# A minibinder on the strands of an excisionase-family protein

The surface covered by the binder was a patch of strands and neighboring loops, mixing hydrophobic side chains with exposed arginines. It belonged to an excisionase-family DNA-binding protein from Actinomycetes.

The target sequence was: MPVSTLNRDELLQLPAMVDLATAARALGVGRTKAYELAKSGAFPCPVLRIGTTYRVRTADLLRLVGIERQQPGSEDPPARTDT

The starting binder, a helical protein of 94 residues, was: SNEARRREASLEALYDISIAVRRGELSPRELRRRLVRQLRILRRLLREAERRGGDGSPALVAAIRELREVLRAVERLLEAVDDGDAARVIRIFQ

Predicted structure:
Amino acid sequence: MPVSTLNRDELLQLPAMVDLATAARALGVGRTKAYELAKSGAFPCPVLRIGTTYRVRTADLLRLVGIERQQPGSEDPPARTDT
Amino acid sequence: SNEARRREASLEALYDISIAVRRGELSPRELRRRLVRQLRILRRLLREAERRGGDGSPALVAAIRELREVLRAVERLLEAVDDGDAARVIRIFQ
């Protein structure tokens, strides 16, 4: 079971988009497993997959691990309409 | 680098396009317009990277490879849009 994941400060410093290896570290998932999940459509948040390029939005990773950025105030309506 | 920053911005734009496509939020005309914009950006970035040479650093070699693969995928997306094939657009973004 992987223990080496990004700590809270490292997660908060990630750029807006990250590669799949970084996303895997953020979620505490092995790199091989993360690629399997992305290719099968089972990754726990949306993944851009175009060619051999994978990108994940950091905001989705933070939400999955339960981290809230300091006072962001960005709750725009186009995300989900239900609660 | 400036090239890396511009490459990542184009990938972020493609990410946003893919989400909007999955949600049915774009007309074919708007989808085409956004894809053409990214095509132009990616072609310029590729030309710039290729001018700096194929014997460059491993990072430059990897960047050129990535740009070529992404560019080909955007070209296939535009073909699908021009053919009116929404299912193919979704499959390419898979």

The binder's first helix lay across the target's Met17, Pro46, Leu48 and Arg57, its third helix met Ile50, Thr52, Thr53 and Arg55, and its fourth reached Leu48. Every structure and binding effect here came from calculation, not experiment. All swaps were in the binder, and each mutant was built on and compared with the best design so far, the template.

## Glutamate 69 to arginine

We began on the third helix, where Glu69 hydrogen-bonded to the target's Thr52 and rested against it. With arginine there, predicted affinity fell. The new side chain kept a bond to Thr52 and touched Gly51, while the target's Ile50 traded the binder's Val70 for Phe93. A positive charge may have been unwelcome so near the target's Arg55.

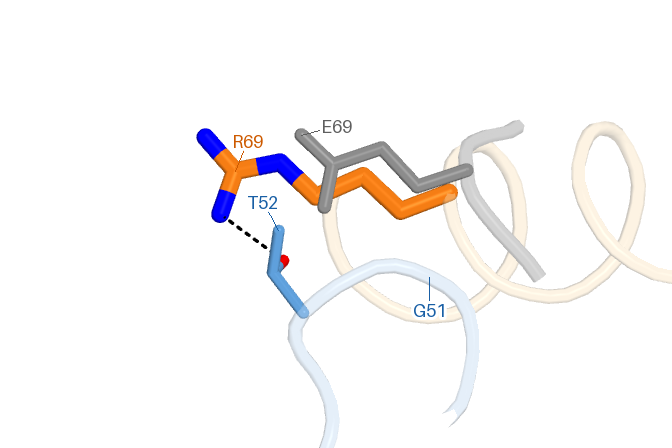
Glutamate 69 to arginine beside Gly51 and Thr52, with the old side chain gray, the new one orange and target residues blue. The close-ups each come from a single predicted structure, whose polar contacts are dashed; only those that persist from model to model count as bonds in the text.

## Proline 28 to aspartate, glutamate 66 to aspartate, alanine 73 to isoleucine, leucine 77 to phenylalanine

Pro28 had no steady partner. Glu66 bonded to the target's Thr53 and Arg55, Ala73 sat against its Ile50, and Leu77 grazed that same residue. Together these swaps were predicted to be severely damaging, and the binder could not be placed reliably. Crowding around Ile50 or a shortened acid could have contributed, but neither was isolated.

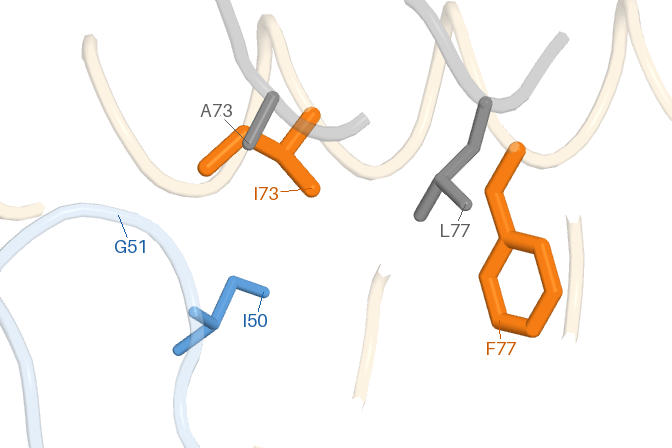
Alanine 73 to isoleucine and leucine 77 to phenylalanine, near the target's Ile50 and Gly51.

## Tyrosine 15 to tryptophan

Tyr15, on the first helix, lay among the target's Met17, Pro46, Leu48 and Arg57 and hydrogen-bonded to Asp60. Tryptophan was predicted to weaken binding greatly. It kept the same packing partners without the bond to Asp60. The larger double ring probably fitted this site poorly, even while touching the same residues.

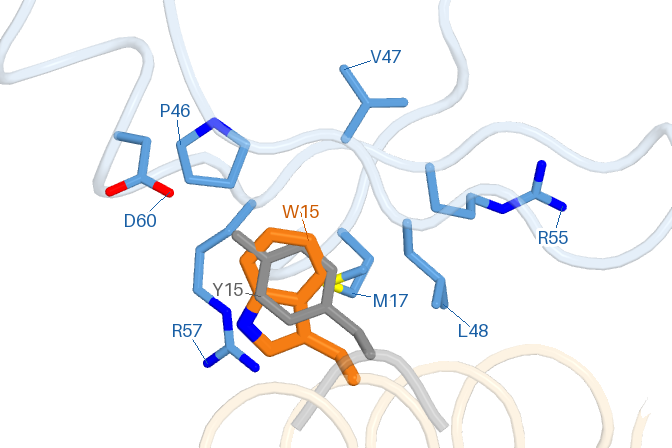
Tyrosine 15 to tryptophan among the target's Met17, Pro46, Leu48, Arg57 and Asp60.

## Glutamate 8 to methionine

Glu8 formed a salt bridge with the target's Arg55. The calculation disfavored methionine in its place. Met8 leaned on the target's Pro15 instead; the binder's Leu14 settled against Ile50, and its Leu11 left Thr53. In this setting, the new hydrophobic contacts apparently did not repay the lost charge pair.

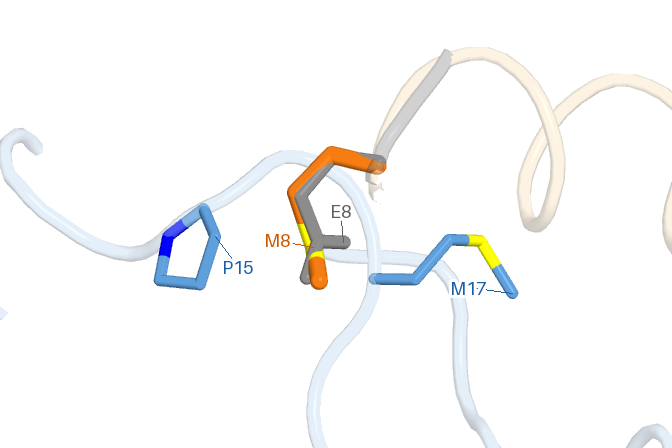
Glutamate 8 to methionine near the target's Pro15 and Met17, with the old binder laid onto the new pose.

## Leucine 14 to phenylalanine, glutamate 69 to arginine, leucine 77 to isoleucine, isoleucine 92 to leucine

Leu14 brushed the target's Leu48 and Ile50, Leu77 brushed Ile50, and Ile92 brushed Arg49, while Glu69 bonded to Thr52. Predicted affinity fell sharply, and no dependable complex emerged. Arg69 alone had cost less, suggesting that the hydrophobic swaps added harm, perhaps by disturbing the packing between the binder's helices.

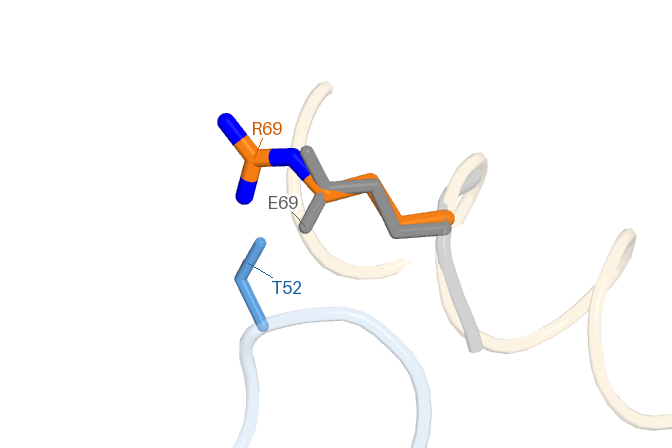
Glutamate 69 to arginine beside the target's Thr52, with the mutant laid onto the template's pose.

## Glutamate 8 to aspartate

This swap kept the charge that Glu8 offered the target's Arg55, on a shorter side chain. It was computed to be unfavorable. Asp8 only skimmed the target's Pro15 and Met17, and the binder's Leu11 again left Thr53. The acid seemed to need glutamate's reach to make the salt bridge.

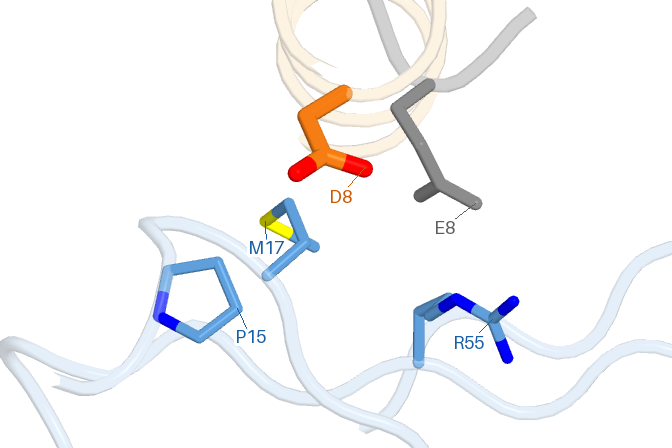
Glutamate 8 to aspartate near the target's Pro15, Met17 and Arg55.

## Glutamate 8 to methionine, leucine 11 to valine, glutamate 25 to arginine, alanine 73 to phenylalanine

In the template, Glu8 paired with the target's Arg55, Leu11 lay against Thr53 and Arg55, and Ala73 touched Ile50. Glu25, in a loop, had no lasting contact. Predicted affinity rose, and this mutant became the template, carrying all four swaps forward.

Met8 now spread over the target's Pro15, Ala16 and Met17, Val11 met Met17 and Arg55, and Phe73 covered Leu48 and Ile50. Arg25 stayed unengaged. The binder's Tyr15 gained a hydrogen bond to the backbone of Pro46, while its Glu66 and Glu69 lost their earlier bonds to Thr53 and Thr52. Broader hydrophobic coverage was a plausible reason, though no single swap could take the credit. Notice that Met8, disfavored alone, belonged to a favored combination.

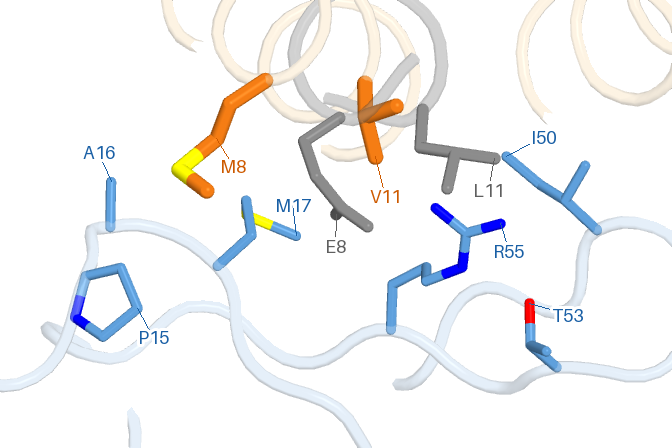
Leucine 11 to valine and glutamate 8 to methionine, with the target's Pro15, Ala16, Met17 and Arg55.

## Leucine 14 to methionine, arginine 22 to isoleucine, isoleucine 92 to leucine, phenylalanine 93 to glutamate

Arg22 hydrogen-bonded to the backbone of the target's Val47, and Phe93 rested on Leu48. Leu14 and Ile92 lightly touched Leu48 and Arg49, respectively. The calculation strongly disfavored this set and left the binding arrangement uncertain. Isoleucine could not supply arginine's hydrogen bond, and glutamate put a charge where a ring had covered leucine; either might have mattered.

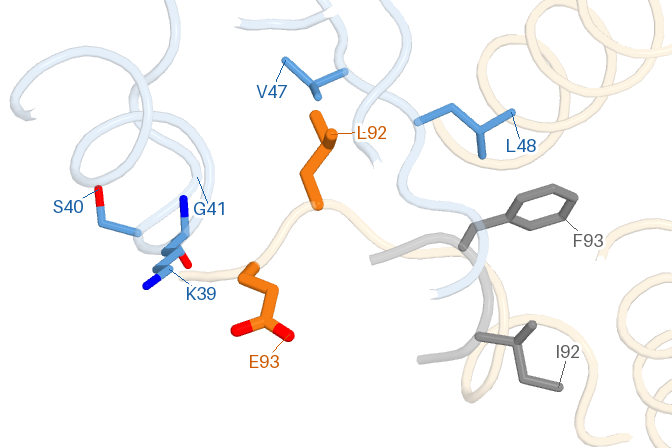
Phenylalanine 93 to glutamate and isoleucine 92 to leucine near the target's Val47 and Leu48, laid onto the template's pose.

## Leucine 14 to phenylalanine, isoleucine 19 to methionine, arginine 22 to glutamine, glutamate 69 to leucine

Leu14 grazed the target's Leu48, Ile19 lay on Pro46, and Arg22 bonded to Val47. In this template, Glu69 touched Ile50 and Gly51, bonded to the Thr52 backbone and paired with Arg55. The swaps were predicted to weaken binding drastically, with no trustworthy placement. Leucine could not keep Glu69's polar interactions, but that was only one possible cause.

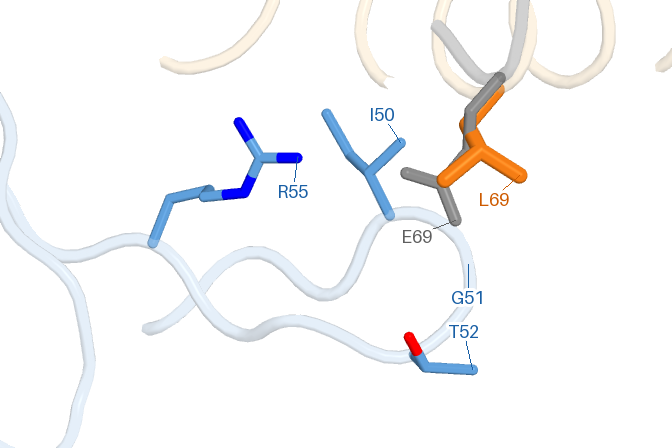
Glutamate 69 to leucine near the target's Ile50, Gly51, Thr52 and Arg55, laid onto the template's pose.

## Valine 11 to leucine, tyrosine 15 to glutamine, glutamate 66 to glutamine, glutamate 69 to methionine

Val11 touched the target's Met17 and Arg55, Tyr15 filled the site between Met17 and Leu48, and both glutamates formed salt bridges with Arg55. This mutant was computed to be highly unfavorable, and its position on the target was unresolved. Removing the central ring along with both acids probably sacrificed packing and charge attraction at once.

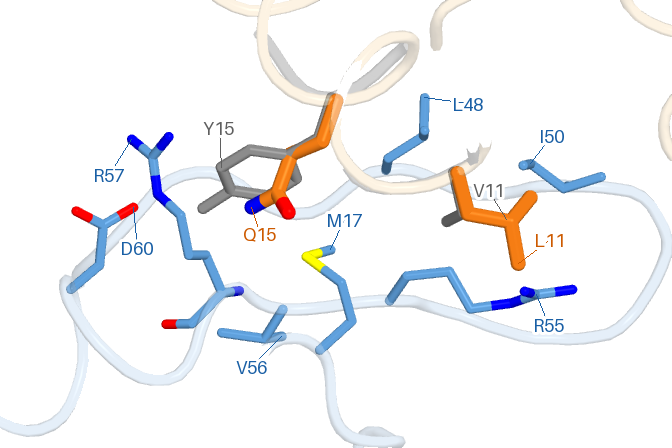
Tyrosine 15 to glutamine and valine 11 to leucine near the target's Met17, Leu48, Arg55 and Arg57, laid onto the template's pose.

## Leucine 14 to alanine, aspartate 16 to glutamate, arginine 22 to valine, glutamate 66 to alanine

Asp16 paired with the target's Arg57 and Glu66 with Arg55, while Arg22 bonded to Val47 and Leu14 skimmed Leu48. Predicted affinity dropped steeply, without a credible docked structure. The mutant had given up polar groups and hydrophobic bulk together, so this result alone could not tell them apart.

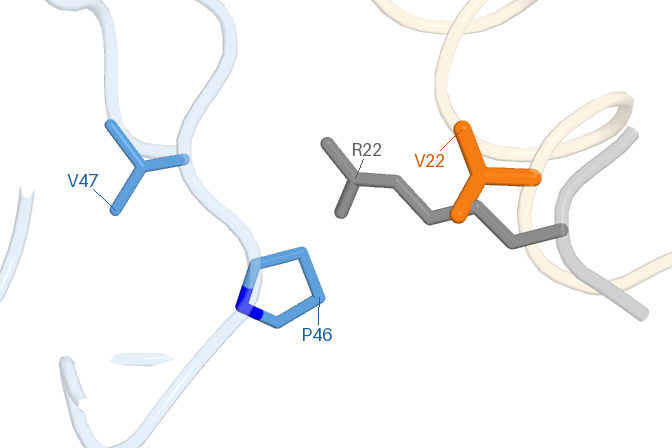
Arginine 22 to valine beside the target's Pro46 and Val47, laid onto the template's pose.

## Glutamate 12 to phenylalanine, leucine 14 to lysine, arginine 22 to methionine, phenylalanine 73 to glutamate

Glu12 lay against the target's Met17 and Arg57, Leu14 brushed Leu48, Arg22 bonded to Val47, and Phe73 covered Leu48 and Ile50. The combination was predicted to be very damaging, and no convincing complex formed in the model. Charges at positions 14 and 73 likely suited their hydrophobic surroundings badly, although the other swaps may have shared the blame.

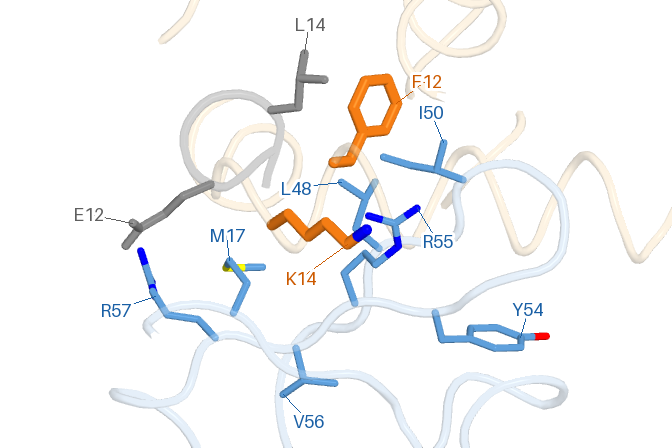
Glutamate 12 to phenylalanine and leucine 14 to lysine near the target's Met17, Leu48 and Arg57, laid onto the template's pose.

## Glutamate 12 to aspartate

Here only Glu12, resting on the target's Met17 and Arg57, was changed. The shorter acid was predicted to weaken binding substantially. Asp12 touched Ala16 and Met17 and made a salt bridge with Arg57, but the binder's Tyr15 lost its bond to Asp60 and Ile19 left Pro46. Accommodating the shorter side chain may have shifted the first helix.

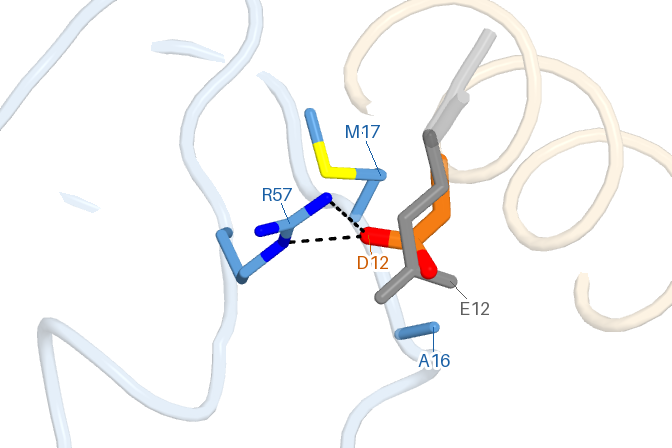
Glutamate 12 to aspartate with the target's Ala16, Met17 and Arg57.

## Phenylalanine 93 to tyrosine

Phe93, on the fourth helix, leaned on the target's Leu48. Adding a hydroxyl was computed to be unfavorable. Tyr93 kept the same partner, so the contacts did not explain the result. Possibly the hydroxyl was partly shielded from water with nothing to bond to.

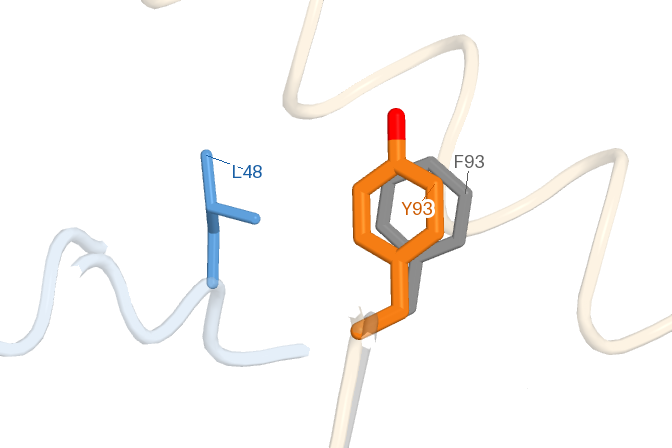
Phenylalanine 93 to tyrosine against the target's Leu48.

## Tyrosine 15 to aspartate

In this template, Tyr15 touched the target's Met17, Pro46, Leu48, Val56 and Arg57, and hydrogen-bonded to Asp60 and the Pro46 backbone. With aspartate, predicted affinity plunged and the binder found no reliable position. A small acid presumably left the hydrophobic site unfilled and brought a like charge toward Asp60.

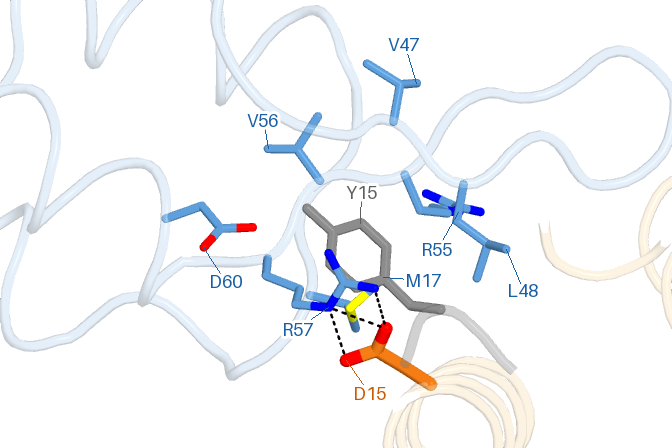
Tyrosine 15 to aspartate among the target's Met17, Leu48, Arg57 and Asp60, laid onto the template's pose.

## Tyrosine 15 to phenylalanine

This swap removed only the hydroxyl through which Tyr15 bonded to the target's Asp60 and Pro46. It was predicted to be tolerated, with little change either way, and the template kept tyrosine. Phe15 retained the packing partners and added Val47, while the binder's Val11 left Arg55. Ring fit thus appeared to matter more than hydrogen bonding, which also pointed to size as tryptophan's problem.

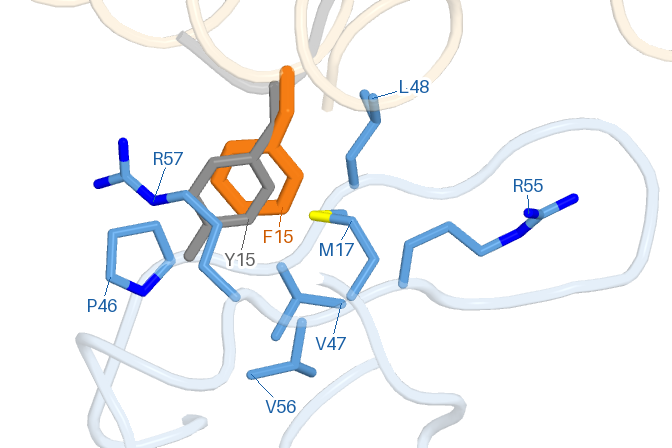
Tyrosine 15 to phenylalanine among the target's Met17, Pro46, Val47, Leu48 and Arg57.

## Glutamate 66 to alanine

Glu66 held a salt bridge to the target's Arg55. When alanine alone replaced it, predicted affinity fell. Ala66 made no steady contact; the binder's Met8 moved from Pro15 to Arg55, and Val11 reached Ile50. That repacking apparently could not make up for the missing charge pair.

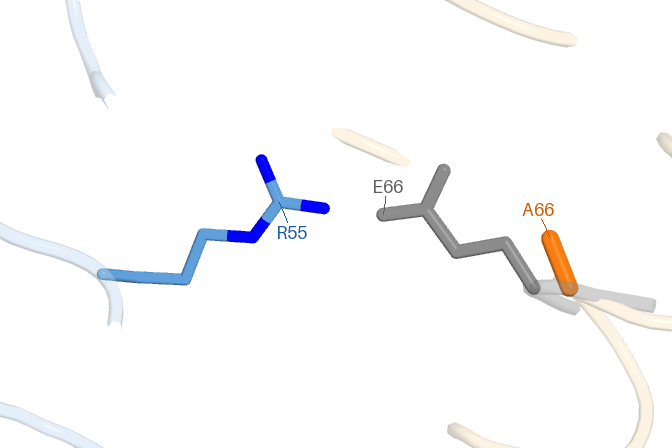
Glutamate 66 to alanine beside the target's Arg55.

## Leucine 14 to alanine

Leu14 made only glancing contact with the target's Leu48. Trimming it was predicted to be severely damaging, leaving no well-defined complex. So light a contact hardly explained this; more likely, leucine braced the binder's helices or supported neighboring interface residues. This swap could have accounted for the earlier loss in the group containing Ala14, and it cast suspicion on the other groups that altered Leu14.

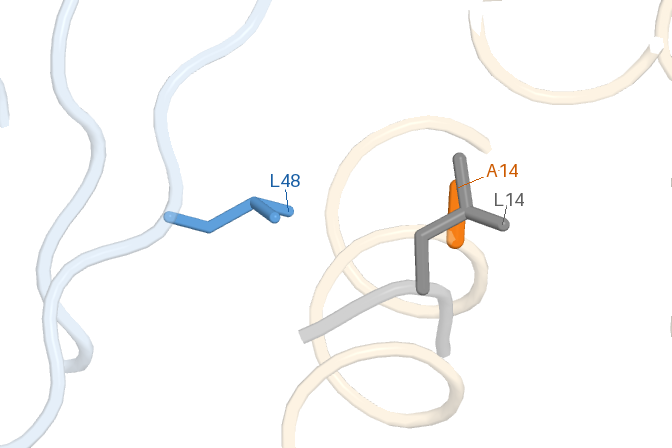
Leucine 14 to alanine near the target's Leu48, laid onto the template's pose.

## Phenylalanine 73 to leucine

Phe73 lay over the target's Leu48 and Ile50. Leucine was predicted to strengthen binding, and this mutant became the template. Leu73 itself only brushed Leu48, Arg49 and Ile50, but the binder's Val11 gained Ile50 and Tyr15 gained Val47. The smaller hydrophobic side chain may have let the first helix settle more closely.

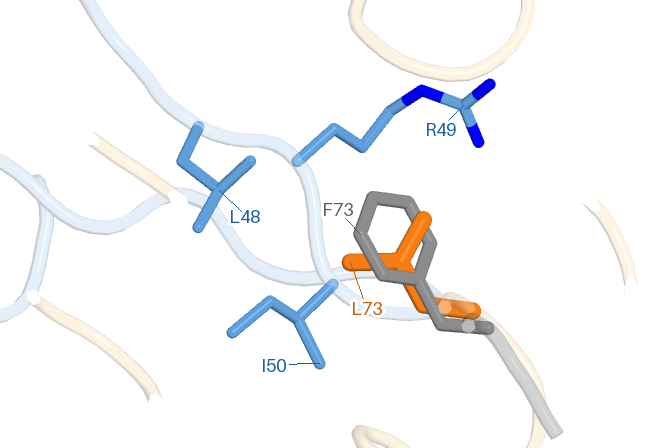
Phenylalanine 73 to leucine near the target's Leu48, Arg49 and Ile50.

## What the target wanted from a binder

That last template was the best design overall, with a confidently modelled interface and predicted binding far better than the start's. It carried glutamate 8 to methionine, leucine 11 to valine, glutamate 25 to arginine and alanine 73 to leucine.

The final sequence was: SNEARRRMASVEALYDISIAVRRGRLSPRELRRRLVRQLRILRRLLREAERRGGDGSPALVAAIRELREVLRLVERLLEAVDDGDAARVIRIFQ

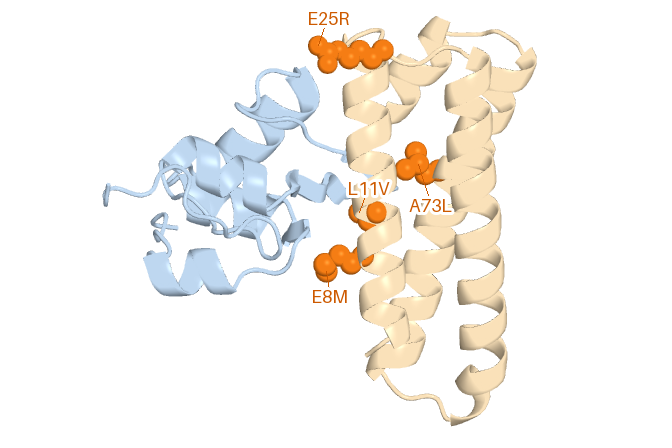
The final complex, with the target pale blue, the binder pale orange and side chains differing from the start as orange spheres.

The predictions favored a closely fitted hydrophobic center. Binder position 15 needed a single aromatic ring, tyrosine or phenylalanine, among the target's Met17, Pro46, Leu48 and Arg57. Around it, Met8 and Val11 covered Met17, though they were favored only as part of a group. Ile19 lay on Pro46, Val70 on Ile50 and Phe93 on Leu48. Position 73 did better with leucine than phenylalanine, and Leu14 mattered despite its slight contact.

They also favored acids facing the target's arginines: Glu66 at Arg55, and full-length Glu12 at Arg57, which also paired with Asp16. The swaps to avoid, by these calculations, were tryptophan or aspartate at 15, alanine at 14 or 66, aspartate at 8 or 12, arginine at 69 and tyrosine at 93.